The starting design is a 92-residue minibinder against a Cupin 2 conserved barrel domain-containing protein from Streptomycetaceae.

Target sequence: MSFLPPETDEAGTRSRDAGFAAPEVVAAVGTVPFQAAVFTVPAGARTLPDRHPGVQELWLVQQGHGHVHCAGLARPAGPGTLIALAGDETHQLVAGAEDMTVLSLWWRT

Starting binder: MKREEGRYEIKMPTYIIEIEKLDDEGTFLFTLRNGKKVFKFKIQADNLVKILILLMETSKNKKEAKELKEIIEIISKDQGLDVEELKEELKR

Predicted complex (target, then binder):
């Protein structure tokens, strides 16, 4: 069974209710609760396209190589790649020949 | 790696994690650095440890996992956190 992230209305951001309090982004005012999770996209697989207006997200690729598709553009991603996702644009992670593991941090604005 | 009280650095193969204790109320500065991109977060100790646990458990590099485990133990002891409870919270 390959991993597919849940759709935003059922499981995406909510299945990762790990009890995190949101961080303050250093350049932002106030404290915003955030959540974190690690997800895996199996080799040759891709996430469902996802969009979550009002939710900011940061991806840190831990392992594997592939492409991040966002707003009609595809950019290569590999270990150490940091991707800031504004949430109002559709995004998708496409894994290459190896599993990709990603730390995701997200928070409401 | 040298660790001073309240300051920690973990050099991953392609990025750097920096952690700095900011106060006695459990606030830390969590920095993710990759070349030109730097993201900094003020974070409470319990959430910081949860992030470190996630990174440790998904690491395929034994040296990295060991360093993360050591820092998790240090911060958890300093902050009075129960690592097993935090792991259970991540499974929900």
């Amino acid at each position: 069974m390959s991993f597919l992230p849940p759709e935003t209305d059922e499981a995406g951001t909510r299945s990762r209710d790990a009890g995190f309090a949101a961080p303050e982004v250093v350049a932002a005012v106030g404290t915003v609760p955030f959540q974190a999770a690690v997800f895996t996209v199996p080799a040759g697989a891709r996430t469902l396209p996802d969009r979550h207006p009002g939710v900011q997200e940061l991806w840190l690729v831990q392992q594997g190589h592939g492409h991040v598709h966002c707003a009609g553009l595809a950019r290569p991603a590999g270990p150490g790649t940091l991707i800031a996702l504004a949430g109002d644009e559709t995004h998708q992670l496409v894994a290459g020949a190896e599993d990709m593991t990603v730390l995701s941090l997200w928070w409401r604005t | 790696m040298k660790r001073e009280e309240g300051r920690y650095e973990i050099k991953m193969p392609t990025y750097i994690i920096e952690i700095e204790k900011l106060d006695d109320e459990g606030t830390f500065l969590f920095t993710l650095r990759n070349g030109k991109k730097v993201f900094k977060f003020k974070i409470q100790a319990d959430n910081l440890v949860k992030i470190l646990i996630l990174l440790m458990e998904t690491s395929k590099n034994k040296k990295e996992a060991k360093e993360l485990k050591e820092i998790i133990e240090i911060i958890s002891k300093d902050q009075g956190l129960d690592v097993e409870e935090l792991k259970e919270e991540l499974k929900r």

All structures and binding effects described here are computed; none come from measurements.

The binder lays its strands and a helix against a largely hydrophobic face of the target. From the strands and an adjoining loop, L32, F39, F41 and I43 cover target F34, L58, L60, L82, A84, L105 and W107. From the helix, I51, L54, L55 and T58 meet target A36, A37, V38, Q62, L103 and L105. Binder Y15 rests on target L60 and G80, while binder T14, N34 and K37 hydrogen-bond to the target backbone at P79, G80 and L82.

Each variant is made from the template, the best design so far. Residues belong to the binder unless labelled as the target's.

## Variant 1

In this model, K42E/L54F appears to leave the binder worse at binding the target. K42 has no stable partner, while L54 lies against target A36, A37 and V38. A rigid phenyl ring may fit poorly there, but the variant cannot be placed reliably and neither mutation is tested alone.

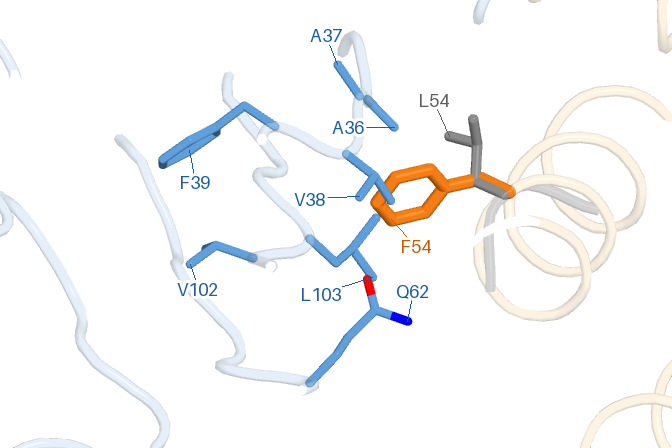
L54F overlaid on the template pose near target A36, A37 and V38, with the old side chain gray, the new one orange and the target blue. Each close-up shows one of several predicted models, with close polar atoms joined by dashes; the description keeps to bonds found in a majority of the models.

## Variant 2

Y15Q/L32F/I51D/L54F decreases the binder's predicted affinity. All four original residues make nonpolar contacts, and no dependable pose emerges without them. I51D would set a charge against target L105, a plausible penalty, although the repeated L54F or either other mutation could contribute.

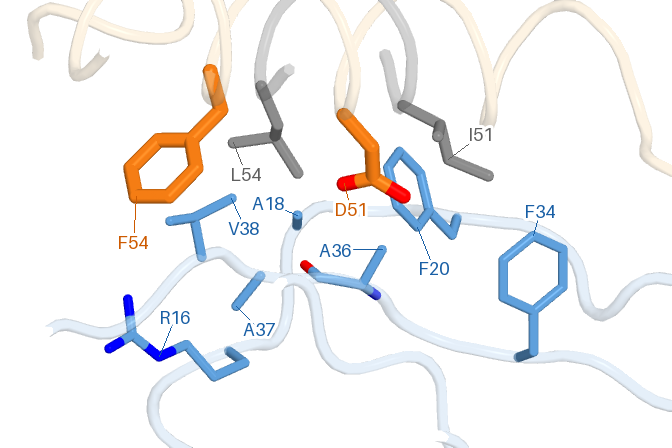
L54F and I51D overlaid on the template pose, with target F34, A36, A37 and V38.

## Variant 3

F39I/K40R/L54M is a predicted regression from the template. F39 spans target L58, L82 and A84, whereas K40 only grazes target V26. Isoleucine may cover the F39 patch less fully, and methionine is more flexible than the leucine it replaces on the helix. The new pose is too uncertain to check either idea.

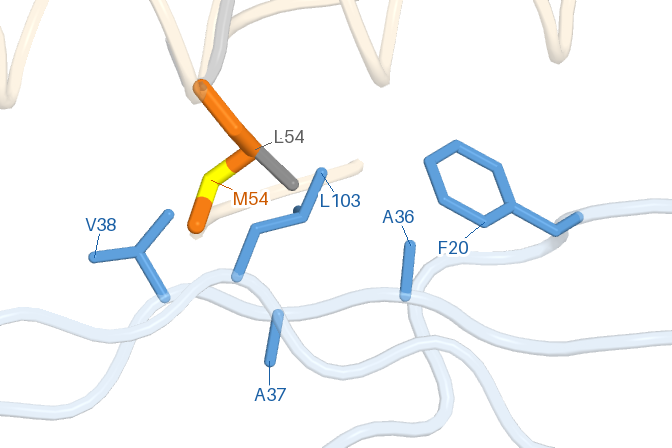
L54M overlaid on the template pose, with target A36, A37, V38 and L103.

## Variant 4

K40Y/N47L appears to weaken modelled binding. Loop residue K40 and helix residue N47 only brush target V26 and F34, respectively, yet their more hydrophobic replacements leave no reliable pose. The contacts do not explain this loss.

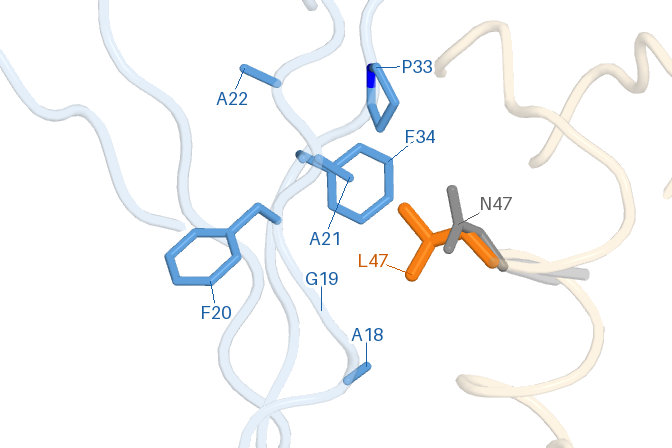
N47L with target F20, P33 and F34.

## Variant 5

K37A/K42L increases predicted affinity and becomes the template. On its strand, K37 lies against target L82 and hydrogen-bonds to its backbone; alanine gives up that bond and only skims target A22 and L82. On the next strand, L42 gains light contact with target A28, V29 and G30. Removing two charges beside a nonpolar surface may make it easier to bury, but the credit cannot be divided.

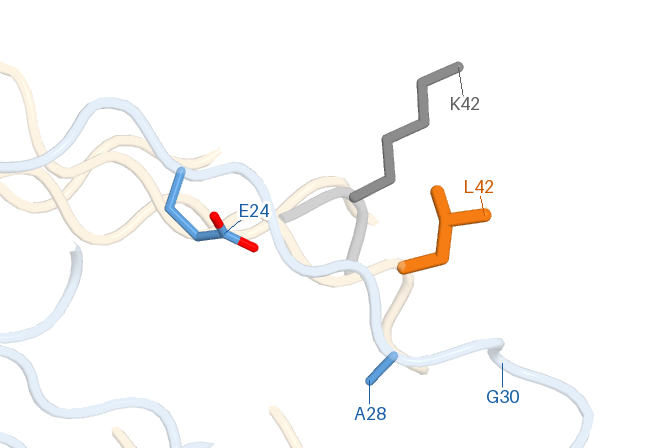
K42L with target E24, A28 and G30.

## Variant 6

F41P/N47S is a computed improvement on the template, and both mutations carry forward. Loop residue F41 contacts target L58, L105 and W107, while its proline replacement sits on target F34. Binder F39 leaves target L82 and A84 and picks up target F34 and W107. S47 hydrogen-bonds to the backbone of target F34, a residue N47 scarcely reaches.

Proline may shape the loop so that F39 can take over the vacated surface, though the serine's bond could also account for the gain.

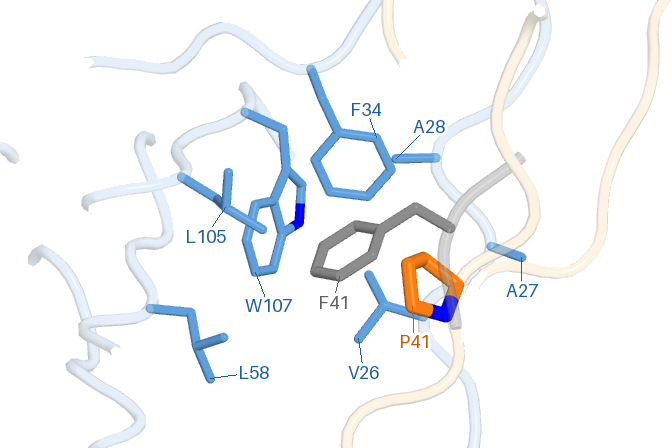
F41P with target F34, L58, L105 and W107.

## Variant 7

In this model, N34K/K36L/F39V leaves the binder far worse at binding. In the template, N34 bonds to the backbone of target G80, K36 meets target D17, and F39 nestles among target F34, L58, L105 and W107. The variant has no trustworthy pose. Valine is probably too short to replace that ring, and both polar contacts are also at risk.

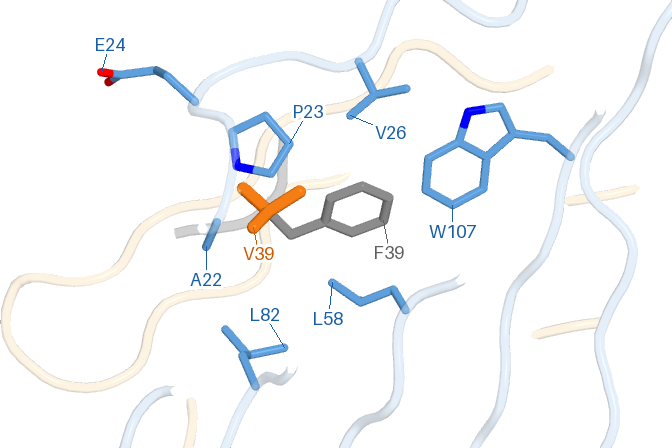
F39V overlaid on the template pose, with target L58, L82 and W107.

## Variant 8

N34L/K36L/L42I/L55H sharply decreases predicted affinity. Leucine's side chain cannot reproduce the N34 hydrogen bond to target G80, and H55 would bring a polar ring to target L103. The other mutations alter residues touching target D17 and V29. With the pose unresolved, any of these could matter.

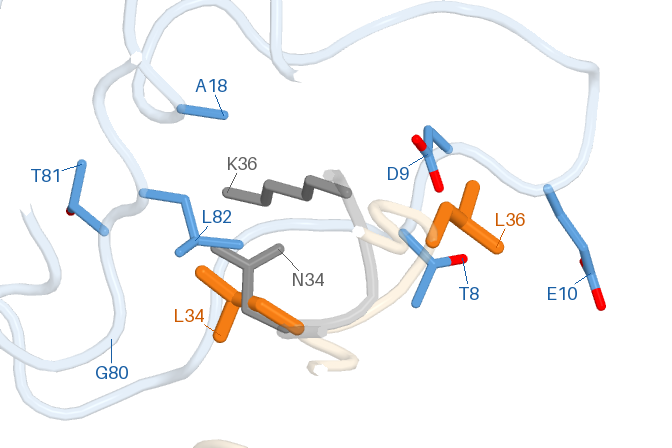
N34L and K36L overlaid on the template pose, with target G80, T81 and L82.

## Variant 9

Y15L/L32I is a large predicted regression. In this template, Y15 lies across target L60, Q62 and G80 and hydrogen-bonds to that glutamine, while L32 covers target L60 and L82. Both replacements are hydrophobic, yet no convincing pose results, suggesting that this patch also depends on shape or on the tyrosine's hydrogen bond.

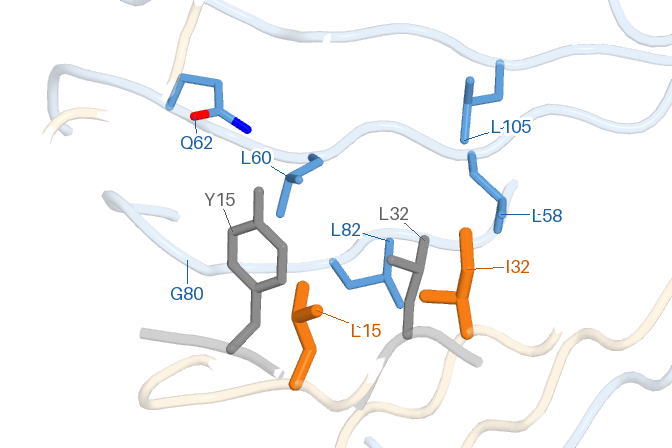
Y15L and L32I with target L60, Q62, G80 and L82.

## Variant 10

Y15A/K40E appears to make modelled binding much weaker. Alanine removes the ring and hydroxyl that engage target L60 and Q62, and glutamate reverses a charge that only brushes target V25. The binder's placement becomes uncertain. Losing tyrosine seems the likelier cause, but it is not isolated.

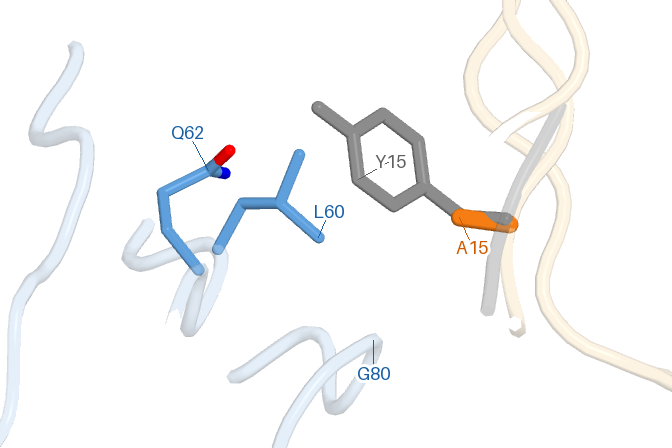
Y15A overlaid on the template pose, with target L60, Q62 and G80.

## Variant 11

P13E/L42K/R92Q raises predicted affinity and becomes the template. Loop positions 13 and 92 have no lasting target contact before or after. Restoring K42 trades leucine's packing against target V29 for glancing contact with target T31 and F34. The binder shifts, and T14 loses its hydrogen bond to the backbone of target P79. These contacts offer no clear reason for the gain, but they show that L42 is dispensable here.

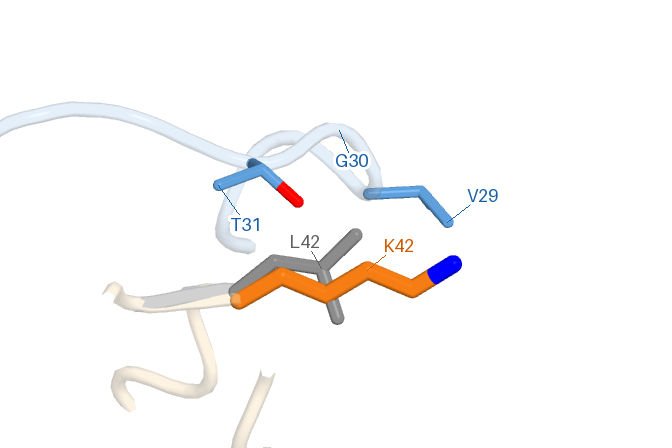
L42K with target V29, G30 and T31, the old binder overlaid on the new pose.

## Variant 12

M1L/F28Y/K40R/T58H is a predicted improvement, and all four mutations are kept. Positions 1 and 28 still have no steady partner, and R40 just reaches target A27. On the helix, H58 retains threonine's contact with target V38 but drops its hydrogen bond to target Q62. The pose moves, and Y15 regains packing and a hydrogen bond with that glutamine. Histidine may free it for the tyrosine, although the other mutations could share in the effect.

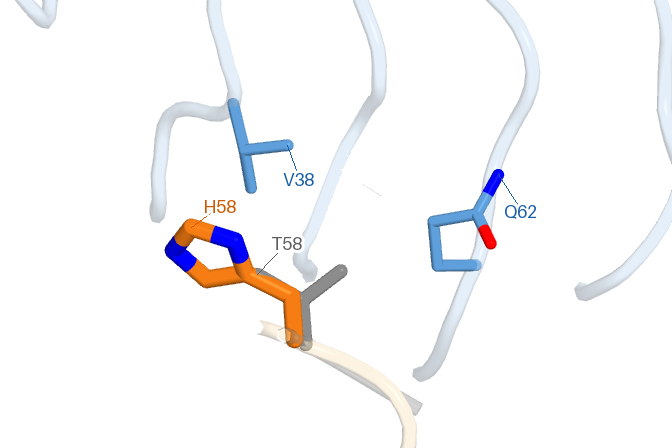
T58H with target V38 and Q62.

## Variant 13

In this model, Y15N/I43N/I51M/L54H leaves binding far worse. Y15, I43 and L54 cover target L60, F34 and the A36 and A37 pair, respectively, and each is replaced by something more polar. I51M also reshapes the contact with target L105. No credible pose remains, plausibly because hydrophobic packing suffers in several places at once.

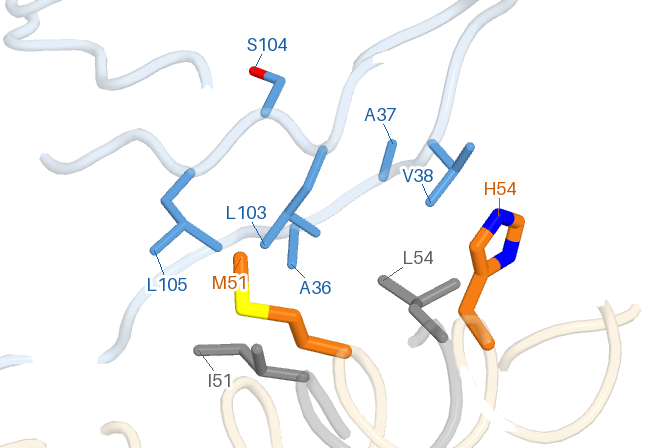
I51M and L54H overlaid on the template pose, with target A36, A37, L103 and L105.

## Variant 14

T14E/L54V greatly lowers predicted affinity. In a shifted pose, E14 still touches target P79 but lacks threonine's hydrogen bond to the backbone of target G80. V54 still meets target A36 and A37. A carboxylate cannot donate a hydrogen bond as a hydroxyl does, and the shorter valine may pack less snugly; either could explain the drop.

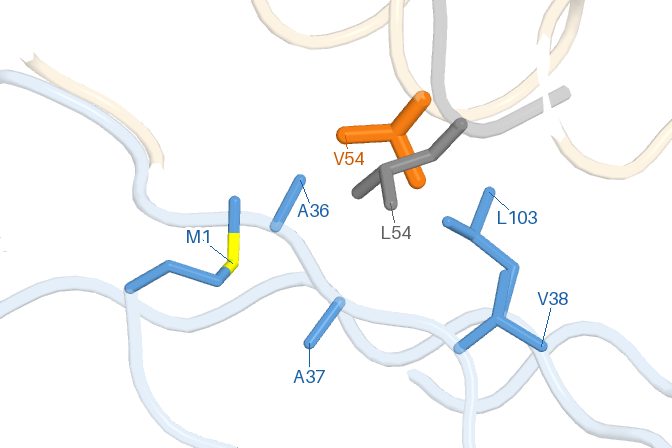
L54V with target A36, A37, V38 and L103.

## Variant 15

L32V/A37L/S47F is a steep computed regression. L32 and A37 share target L82, so shrinking one and enlarging the other may spoil their joint fit. Phenylalanine also adds bulk where S47 lightly meets target P33 and F34. Without a dependable pose, crowding remains a conjecture.

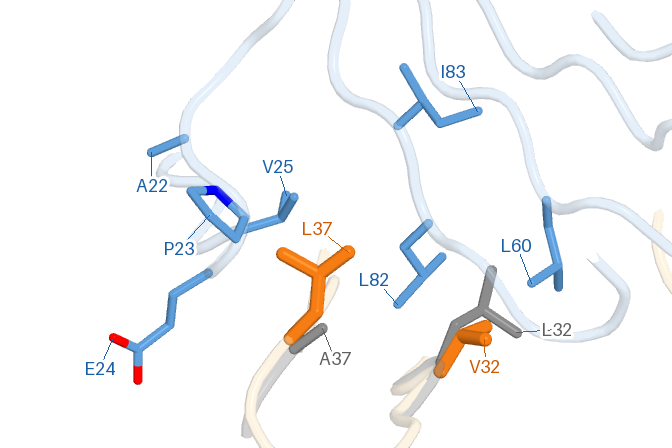
A37L and L32V overlaid on the template pose, with target A22, L60 and L82.

## Variant 16

Y15Q/N34L/A37L/L55N appears to leave modelled binding much poorer. It removes the ring over target L60 and the amide bonded to target G80, adds bulk at target L82, and offers a polar group to target L103. The pose is undetermined, and these likely mismatches cannot be separated.

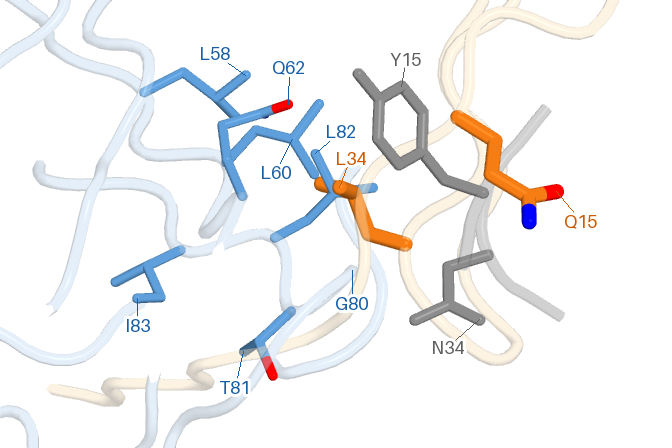
Y15Q and N34L overlaid on the template pose, with target L60, Q62, G80 and L82.

## Variant 17

I43V/H58T decreases predicted affinity. The smaller V43 still contacts target F34. T58 stays on target V38, recovers its hydrogen bond to target Q62 and adds one from its backbone to target Q63, while Y15 loses its hold on target Q62. This mirrors variant 12 and suggests that tyrosine is the more useful partner for that glutamine, though trimming I43 may also cost something.

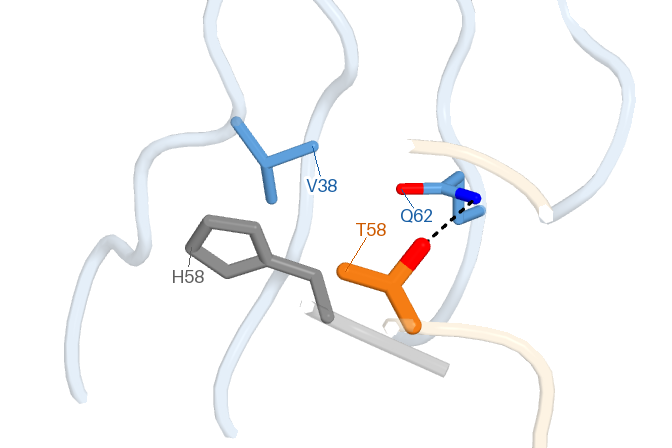
H58T with target V38 and Q62.

## Variant 18

Y15I/K42D is a large predicted step down from the template. Isoleucine offers neither a flat ring to target L60 and G80 nor a hydroxyl to target Q62. Aspartate reverses the charge where K42 skirts the target loop from V29 to F34. The variant cannot be positioned with confidence, and the Y15 change is the stronger suspect.

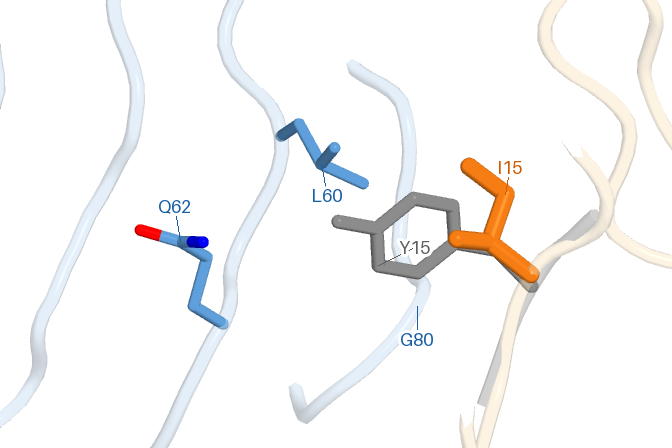
Y15I with target L60, Q62 and G80.

## The resulting design

The best design is variant 12, which has a confidently modelled interface and is predicted to bind far better than the start. Its net mutations are M1L/P13E/F28Y/K37A/K40R/F41P/N47S/T58H/R92Q.

Final binder: LKREEGRYEIKMETYIIEIEKLDDEGTYLFTLRNGKAVFRPKIQADSLVKILILLMEHSKNKKEAKELKEIIEIISKDQGLDVEELKEELKQ

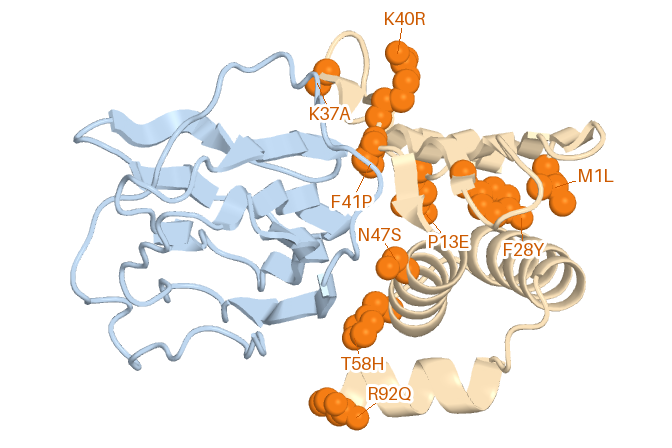
The final complex, with the target pale blue, the binder pale orange and side chains that differ from the start as orange spheres.

## What the target wants

Every variant combines mutations, so preferences at single positions are inferences. The predictions favor closely fitted hydrophobic coverage: an aromatic F39 among target F34, L58, L105 and W107, with P41 and I43 also against target F34. They favor L32 and a small A37 over target L82, and aliphatic I51, L54 and L55 facing target L105, the A36 and A37 pair, and L103, respectively.

Around this core, the predictions favor neutral hydrogen-bonding side chains: T14 and N34 at the backbone of target G80, and Y15 pairing with target Q62 while covering target L60. H58 on target V38 leaves that glutamine available, Q44 rests on target T31, and a small polar residue appears to suit position 47.

The predictions argue against replacing Y15 or N34, shrinking F39, reshaping L32 or L54, adding hydrophobic bulk at 37 or 47, and putting polar or charged groups at 43, 51, 54 or 55. Variants with acidic residues at 14, 40 or 42 also fare poorly, though always alongside another suspect mutation.